# Reviewing a minibinder against an Aliikangiella acyl-CoA thioesterase

The binder covered a surface of the Aliikangiella acyl-CoA thioesterase made of helices, neighboring strands and loops, where charged and polar side chains lay among hydrophobic ones.

Target sequence: MDAFNHINNTVYFRYFENARIEYFERTNINALMQKTKIGPILGETECKYLAPLTYPDKITVGAKVTEIKEKRFSQHYEVFSHKMNKVVAKGRGEIVYFNYADAQTCRIPDEILAAIDRLENQVAGER

Starting sequence of the 86-residue minibinder: QIDLEKLLRRAAETESIDVFRYLLAQLIIARKKGEISSLEMYQALLKVLKPMLQRLEERPELYSEFMVQMAKNDIAEAEEKIKELQ

Modelled complex:
């Protein structure tokens, strides 16, 4: 937090990480990783800063999957400020599936693909 | 060739679970490539896993019991492997 009560820009990446972890929980990625040693690694991430946040604020962070490939998927993030009533940051994460037992990238498991599809369809229906 | 000093410095400086996971993966890859020994790998894994566990335990509202227990299990395994290799 800077001297003028603005939130430091690096905190947006922390917001994205929190949303990503919750997404992984809701799609059982974390549970499957514990069981199988197969799970996601963040390969790339970026943030576009649209407006500075000021403390206090209530924020909502959205995450959705925008593209799925055999061994990786992309997520889009948005940070919404309830105080300012607008999106104040957007982000992207590239998630690569990795097998820790084999030390190499791997296919996204079919059950994870199905869980992502169910979650994304549920969210789209709730718009 | 893996730069262990740089990797461990990054592990000591970061608060990001994603960065911790990336560093763990780099160590495992380096072992598979033969750039470090199994003993060196497990010793380095502990130096990444312990600060990661501390971070997970500091924010229980953000991090699930699965994540905490996985880190604890990985630490215990590394400690056991180090004893066997020494």
């Amino acid at each position: 937090m800077d001297a003028f009560n603005h939130i430091n820009n690096t905190v947006y990446f922390r917001y994205f990480e929190n949303a990503r972890i919750e997404y992984f929980e809701r799609t059982n990625i974390n549970a499957l990783m514990q069981k199988t040693k197969i799970g996601p690694i963040l390969g790339e991430t970026e943030c576009k800063y649209l407006a500075p946040l000021t403390y206090p604020d209530k924020i909502t962070v959205g995450a959705k999957v925008t593209e799925i490939k055999e061994k990786r998927f992309s997520q889009h993030y948005e940070v919404f400020s309830h105080k300012m009533n607008k999106v104040v940051a957007k982000g992207r994460g590239e998630i690569v599936y990795f097998n820790y037992a084999d030390a190499q990238t791997c296919r996204i498991p079919d059950e994870i693909l199905a869980a992502i599809d169910r979650l994304e369809n549920q969210v789209a229906g709730e718009r | 060739q893996i730069d262990l000093e740089k990797l461990l410095r990054r592990a000591a400086e970061t608060e990001s679970i994603d960065v911790f996971r990336y560093l763990l993966a780099q160590l495992i890859i380096a072992r598979k490539k033969g750039e470090i020994s199994s003993l060196e790998m497990y010793q380095a894994l502990l130096k990444v896993l312990k600060p990661m566990l501390q971070r997970l335990e500091e924010r229980p509202e953000l991090y699930s019991e699965f994540m905490v227990q996985m880190a604890k299990n990985d630490i215990a395994e590394a400690e056991e492997k180090i004893k066997e290799l020494q």

All structures and binding effects described here came from prediction rather than measurement. Each variant was built on, and compared with, the best design up to that point, called the reference.

## Glutamate 15 to aspartate

Binder Glu15, in a loop, formed a salt bridge with target Arg14. Shortening it to aspartate left predicted binding about on par with the reference, and glutamate stayed. Asp15 made the same bridge, suggesting that either length could deliver the charge.

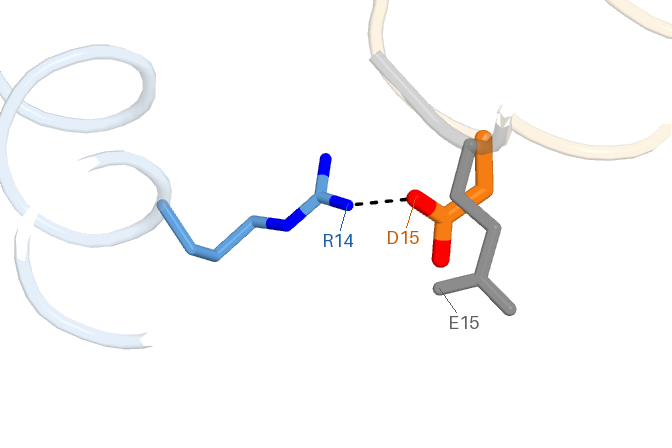
Glutamate 15 to aspartate, with the old side chain gray, the new one orange and target Arg14 blue. Only one of the repeated predictions is pictured each time, with dashes for its possible hydrogen bonds; the discussion ignores those that don't recur across predictions.

## Isoleucine 29 to leucine

Ile29, in the binder's second helix, rested against target Phe98 and Ala103. With leucine there, the complex was predicted to form far less readily. Leu29 kept Ala103 but lost Phe98. These side chains differ only in branching, so shape probably mattered beyond hydrophobicity.

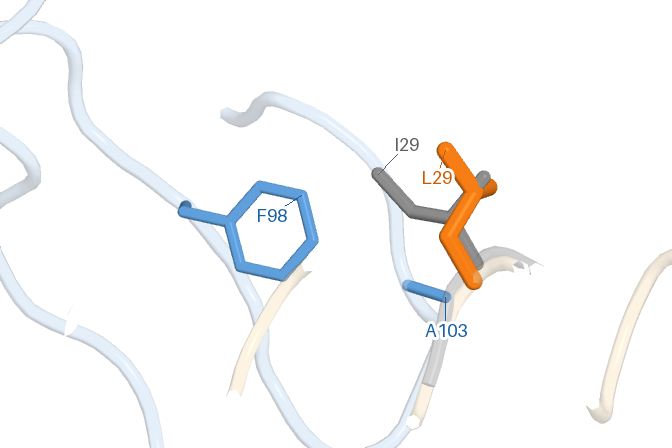
Isoleucine 29 to leucine beside target Phe98 and Ala103.

## Arginine 21 to tyrosine and isoleucine 28 to valine

In the second helix, binder Arg21 hydrogen-bonded to target Asn30 and lay against Met33, while binder Ile28 touched target Tyr100 and Ala103. The tyrosine and valine variant was predicted to associate more readily and became the reference.

Tyr21 kept Met33 and exchanged the Asn30 bond for a backbone hydrogen bond with Tyr100. The smaller Val28 met Phe98 and Ala103. Either substitution could have improved the fit around the target's strands, and neither was tested alone.

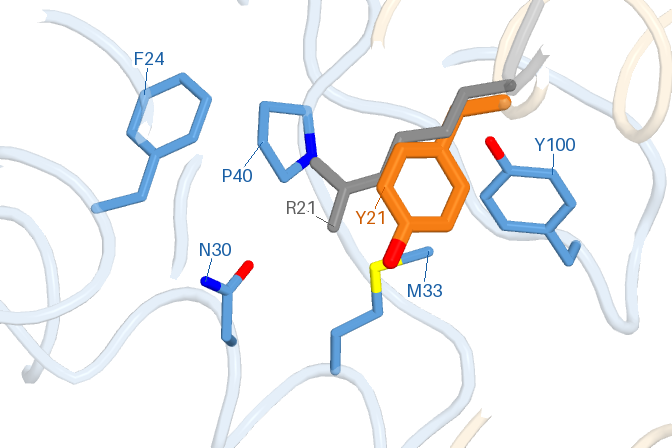
Arginine 21 to tyrosine among target Phe24, Asn30, Met33, Pro40 and Tyr100.

## Phenylalanine 66 to tryptophan

Phe66, in the binder's fourth helix, contacted target Asn30 and Ala31. What followed its replacement by tryptophan was impaired predicted binding. Trp66 touched target Ile21 and Asn30 but left Ala31, perhaps because the larger ring could not sit in the same place.

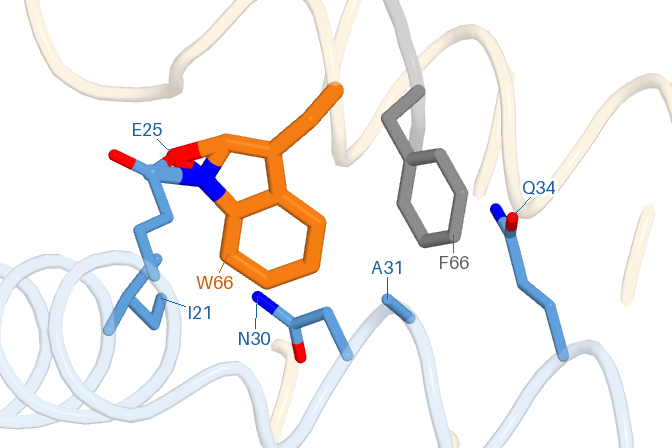
Phenylalanine 66 to tryptophan near target Ile21, Asn30 and Ala31.

## Methionine 67 to serine

Binder Met67, also in the fourth helix, leaned on target Ile21. Serine made the design far inferior in predicted binding, and no reliable bound arrangement emerged. A short polar side chain presumably could not replace methionine's hydrophobic cover over Ile21.

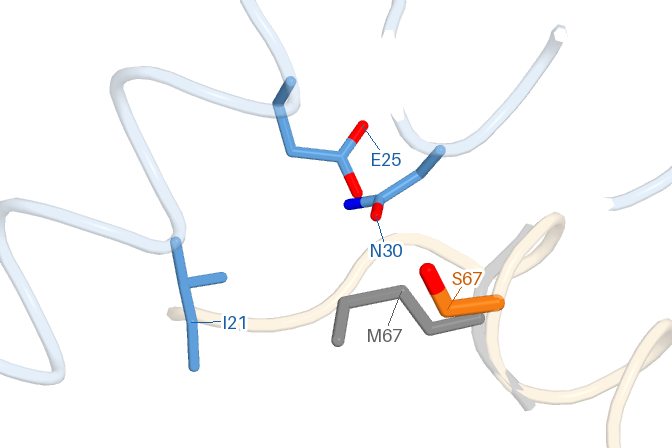
Methionine 67 to serine, overlaid on the earlier pose near target Ile21, Glu25 and Asn30.

## Aspartate 74 to proline

Binder Asp74 formed a salt bridge from the fourth helix to target Lys37. Upon substitution with proline, the modelled complex formed far less readily.

Pro74 made no lasting contact. Binder Tyr22, Ala25 and Lys32 lost target Ile41, Tyr100 and Gln104, respectively, while binder Leu24, Phe66 and Met70 gained target Tyr100, Glu25 and Asn30. Proline cannot donate a helical backbone hydrogen bond, so distortion may have mattered more than the missing charge.

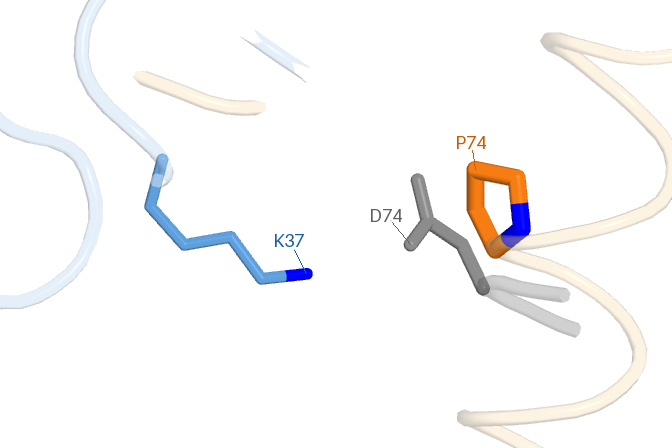
Aspartate 74 to proline beside target Lys37.

## Lysine 32 to phenylalanine, phenylalanine 66 to glutamine and methionine 67 to glutamine

Binder Lys32, in the second helix, touched target Ala103 and hydrogen-bonded to Gln104 and the Asp102 backbone. Binder Phe66 covered target Asn30 and Ala31, and binder Met67 covered target Ile21. The variant was predicted to associate far less readily and could not be placed with confidence. Removing the lysine's hydrogen bonds and making two hydrophobic positions polar were both plausible causes.

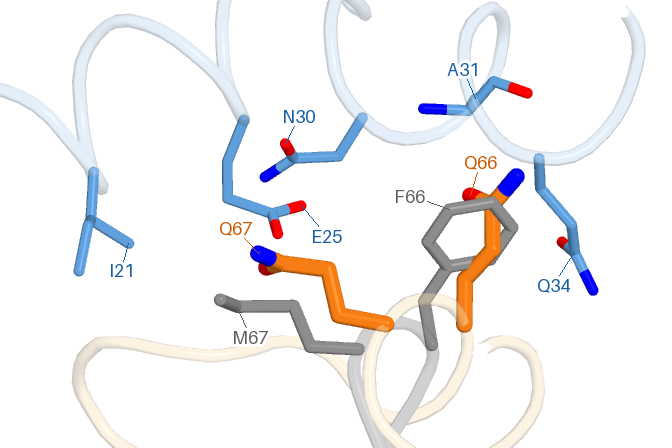
Phenylalanine 66 and methionine 67, each to glutamine, overlaid on the earlier pose near target Ile21, Asn30 and Ala31.

## Serine 16 to arginine, lysine 32 to valine and phenylalanine 66 to glutamine

Binder Ser16 hydrogen-bonded from a loop to target Glu17. Binder Lys32 held target Asp102 through Gln104, and binder Phe66 met target Asn30 and Ala31. Replacing all three severely impaired predicted binding and left the binder's position uncertain. Each substitution altered a separate part of the interface, so none could be singled out.

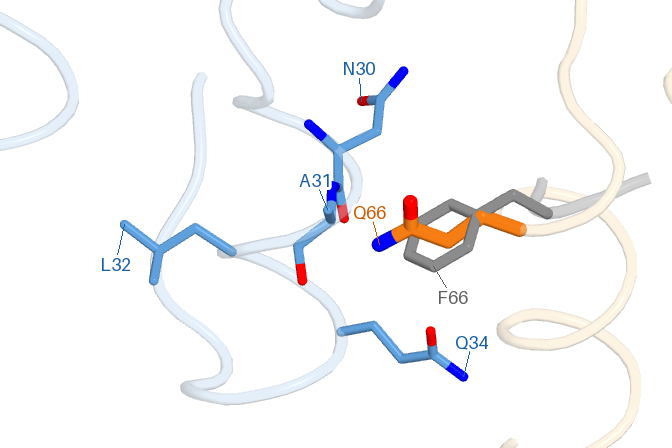
Phenylalanine 66 to glutamine, overlaid on the earlier pose near target Asn30, Ala31, Leu32 and Gln34.

## Proline 51 to valine

Pro51, in the binder's third helix, had no stable contact with the target. Valine made the design superior in predicted binding and was carried forward.

Val51 made no stable contact either. Elsewhere, binder Met70 gained target Asn30 and binder Tyr22 lost target Ile41. These contacts did not clearly explain the gain, though removing a proline may have steadied the helix.

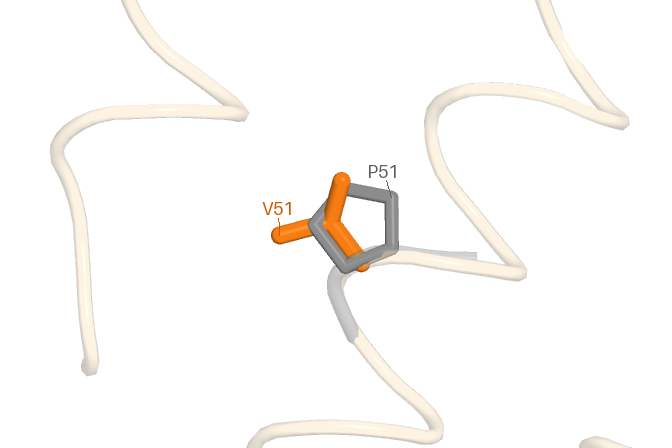
Proline 51 to valine, with no target residue close enough to show.

## Leucine 24 to proline, alanine 25 to valine and leucine 62 to alanine

In the second helix, binder Leu24 grazed target Tyr100, and binder Ala25 sat against target Phe98 and Tyr100. The binder's loop residue Leu62 brushed target Asn18 and Ile21. After these substitutions, the complex was expected to form far less readily, and no dependable pose was found. Proline may have bent the helix, or valine crowded the aromatic rings, but the effects were not separated.

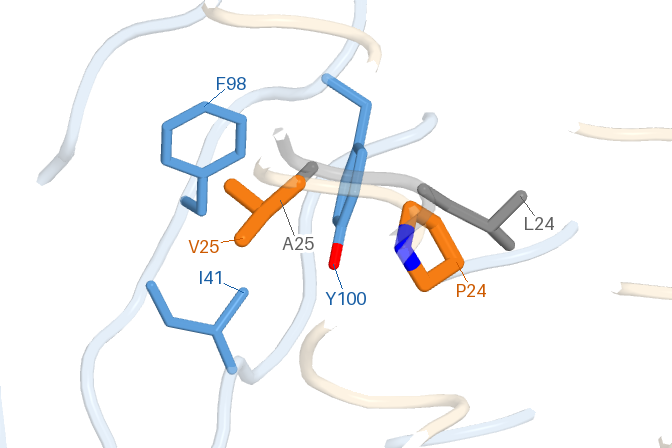
Alanine 25 to valine and leucine 24 to proline near target Ile41, Phe98 and Tyr100.

## Serine 16 to arginine, methionine 70 to leucine and asparagine 73 to glutamine

Binder Ser16 hydrogen-bonded to target Glu17. In the binder's fourth helix, Met70 lay across target Asn30, Met33 and Gln34, and Asn73 just reached that same glutamine. The variant was predicted to associate far less readily, with no well-defined complex. Both variants carrying Arg16 fared badly, which suggested trouble with its bulk without isolating it.

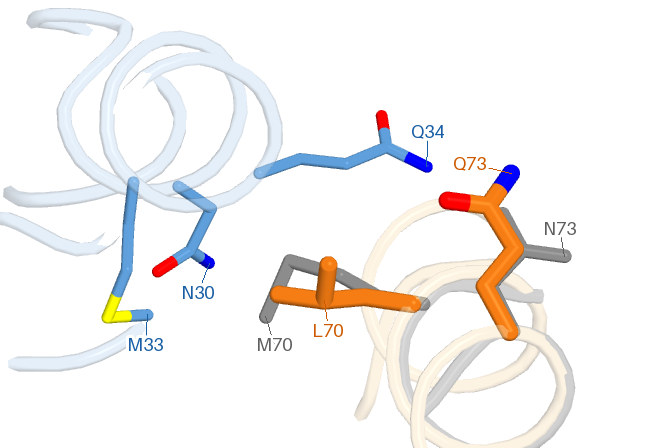
Methionine 70 to leucine and asparagine 73 to glutamine, overlaid on the earlier pose near target Asn30, Met33 and Gln34.

## Isoleucine 29 to aspartate

Binder Ile29, still against target Phe98 and Ala103, was changed to aspartate. A large loss of predicted binding followed, and the binder could not be reliably positioned. A carboxylate there would probably have shed water without gaining a compensating partner.

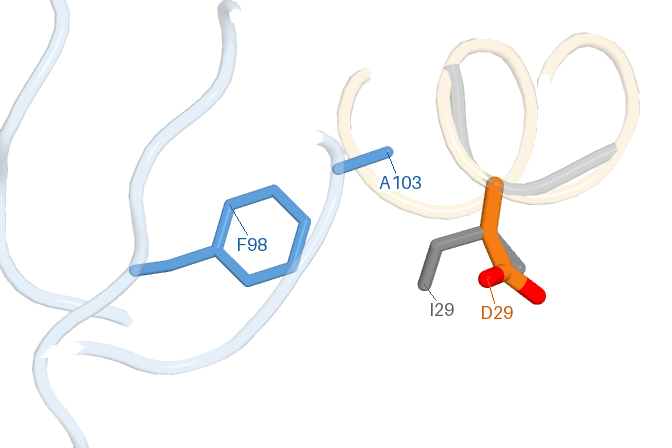
Isoleucine 29 to aspartate, overlaid on the earlier pose beside target Phe98 and Ala103.

## Methionine 70 to leucine, asparagine 73 to arginine and glutamate 77 to proline

Along the fourth helix, binder Met70 covered target Asn30, Met33 and Gln34, binder Asn73 skimmed Gln34, and binder Glu77 formed a salt bridge with target Lys37. The substitutions made predicted binding far inferior.

Leu70 kept Met33 and Gln34 but lost Asn30. Arg73 hydrogen-bonded to the Met33 and Gln34 backbones, yet brought positive charge near Lys37, while Pro77 lost the bridge. Binder Ile17 also left target Ile21. Repulsion, lost packing and helix distortion may together have outweighed the new bonds.

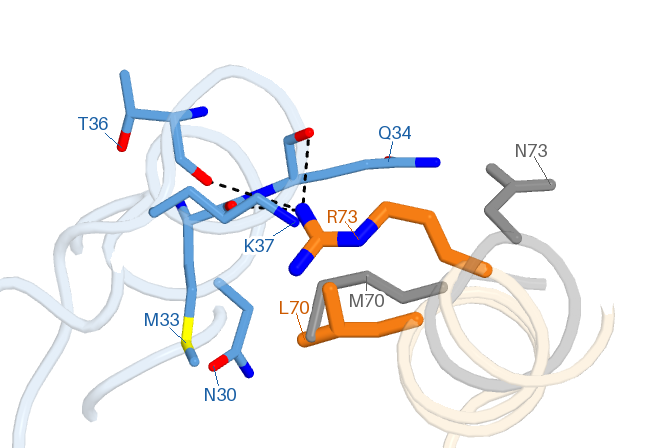
Methionine 70 to leucine and asparagine 73 to arginine near target Asn30, Met33, Gln34 and Lys37.

## Leucine 49 to asparagine, phenylalanine 66 to isoleucine and aspartate 74 to serine

Leu49, in the binder's third helix, had no persistent target contact. Binder Phe66 now touched target Asn30, Ala31 and Gln34, and binder Asp74 paired with target Lys37. With all three replaced, the modelled complex formed more readily, and this variant became the reference.

Ile66 kept the same partners, neither Asn49 nor Ser74 held a steady contact, and binder Val28 lost a contact with target Tyr100. The contacts did not explain the improvement. The Asp74 bridge appeared dispensable here, possibly because binder Glu77 still paired with Lys37.

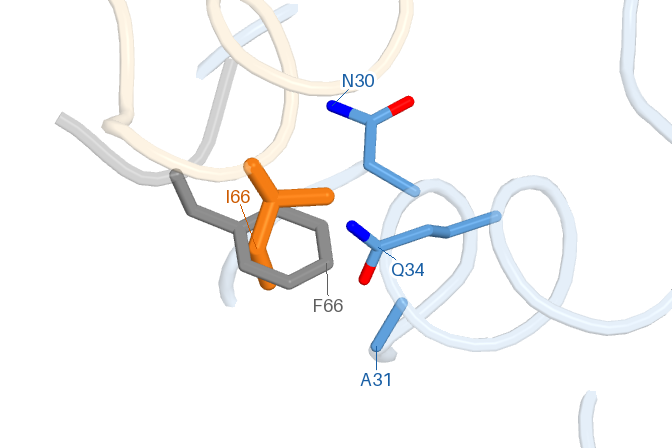
Phenylalanine 66 to isoleucine beside target Asn30, Ala31 and Gln34.

## Leucine 62 to asparagine

Binder Leu62 lightly touched target Asn18 and Ile21 from its loop. The asparagine variant was predicted to associate about as readily as the reference and was not adopted. Asn62 only grazed Ile21, consistent with a peripheral position that contributed little.

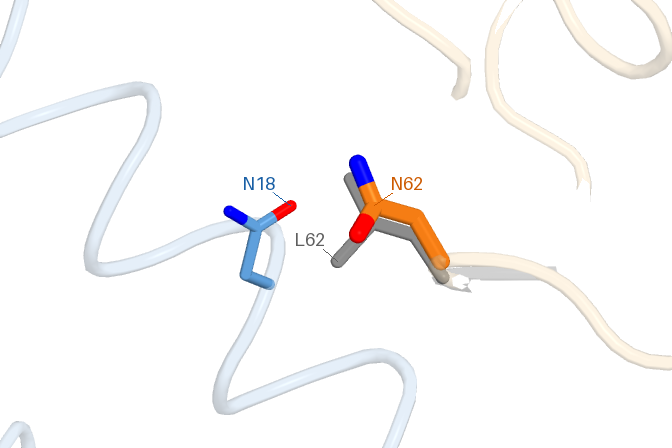
Leucine 62 to asparagine near target Asn18.

## Valine 28 to isoleucine and isoleucine 29 to lysine

Binder Val28 and Ile29 both rested on target Phe98 and Ala103. Changing them to isoleucine and lysine impaired predicted binding.

Ile28 met target Tyr100 and Ala103, while Lys29 kept only Phe98, presumably through its hydrocarbon stem. Binder Tyr21 traded its backbone hydrogen bond with Tyr100 for packing, binder Ala25 lost Tyr100, and binder Lys32 lost target Gln104. Together the substitutions seemed to have shifted how the second helix sat.

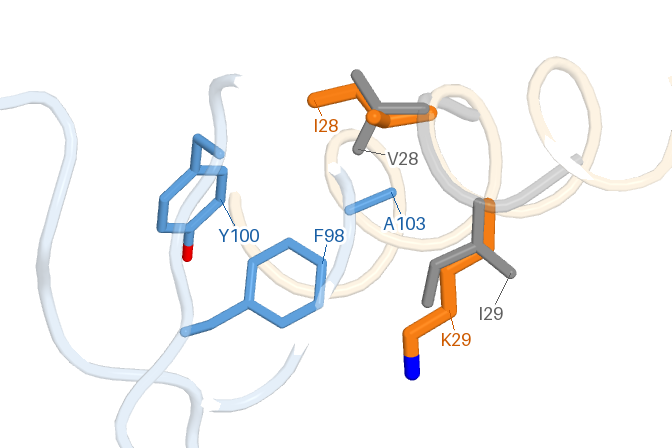
Valine 28 to isoleucine and isoleucine 29 to lysine beside target Phe98, Tyr100 and Ala103.

## Leucine 24 to glutamate, lysine 32 to glutamate and arginine 59 to histidine

Binder Leu24 brushed target Tyr100, binder Lys32 engaged target Asp102 through Gln104, and the binder's loop residue Arg59 lay near the like-charged target Arg14. The variant was far inferior in predicted binding and gave no trustworthy pose. Glu32 could not donate lysine's hydrogen bonds and might have repelled Asp102, although the other substitutions could have contributed.

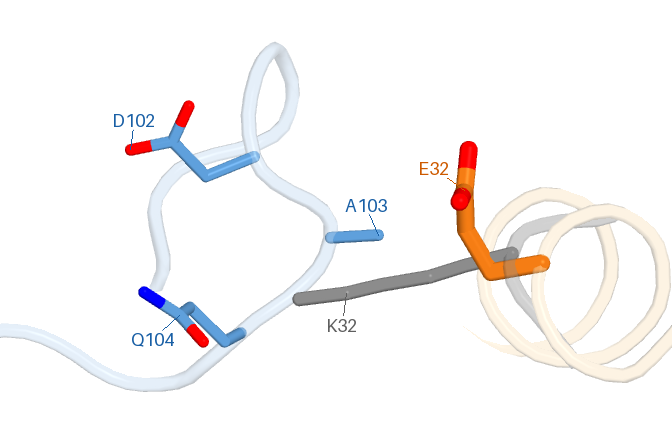
Lysine 32 to glutamate, overlaid on the earlier pose beside target Asp102, Ala103 and Gln104.

## The resulting design

The best design was the variant that introduced leucine 49 to asparagine, phenylalanine 66 to isoleucine and aspartate 74 to serine. It inherited arginine 21 to tyrosine, isoleucine 28 to valine and proline 51 to valine. Its predicted binding was far better than the starting design's, and its interface was modelled with confidence.

Final sequence: QIDLEKLLRRAAETESIDVFYYLLAQLVIARKKGEISSLEMYQALLKVNKVMLQRLEERPELYSEIMVQMAKNSIAEAEEKIKELQ

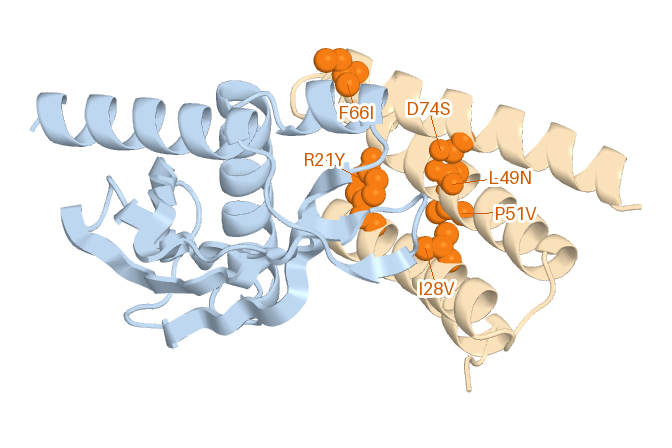
The whole final complex, with the target pale blue, the binder pale orange and side chains that differ from the start as orange spheres.

## What the target wanted from a binder

Around target Phe98, Tyr100 and Ala103, the predictions favored closely fitted hydrophobic side chains: a small binder Ala25, the Tyr21 and Val28 pair, and especially Ile29, which even leucine could not replace. On the target's helical surface, they favored a long hydrophobic binder Met67 against target Ile21. Binder Met70 and Ile66 covered the stretch from target Asn30 to Gln34, where phenylalanine also served at position 66 but tryptophan fared worse.

Polar contacts surrounded this packing. An acid at binder position 15 paired with target Arg14, and binder Glu77 with target Lys37. Binder Ser16 hydrogen-bonded to target Glu17, and binder Lys32 to target Asp102 and Gln104. Binder positions 16, 25, 32, 70 and 77 were changed only in combinations, so their individual needs remained uncertain. The contacts of binder Ile17 and Tyr63 with target Ile21, binder Asp18 with target Arg20, and binder Ser64 with target Glu25 were never probed by substitution.

The predictions disfavored charge at binder position 29, a small polar residue at 67, and new prolines in the contacting helices. They favored removing the helical proline at 51, even though it made no steady contact with the target.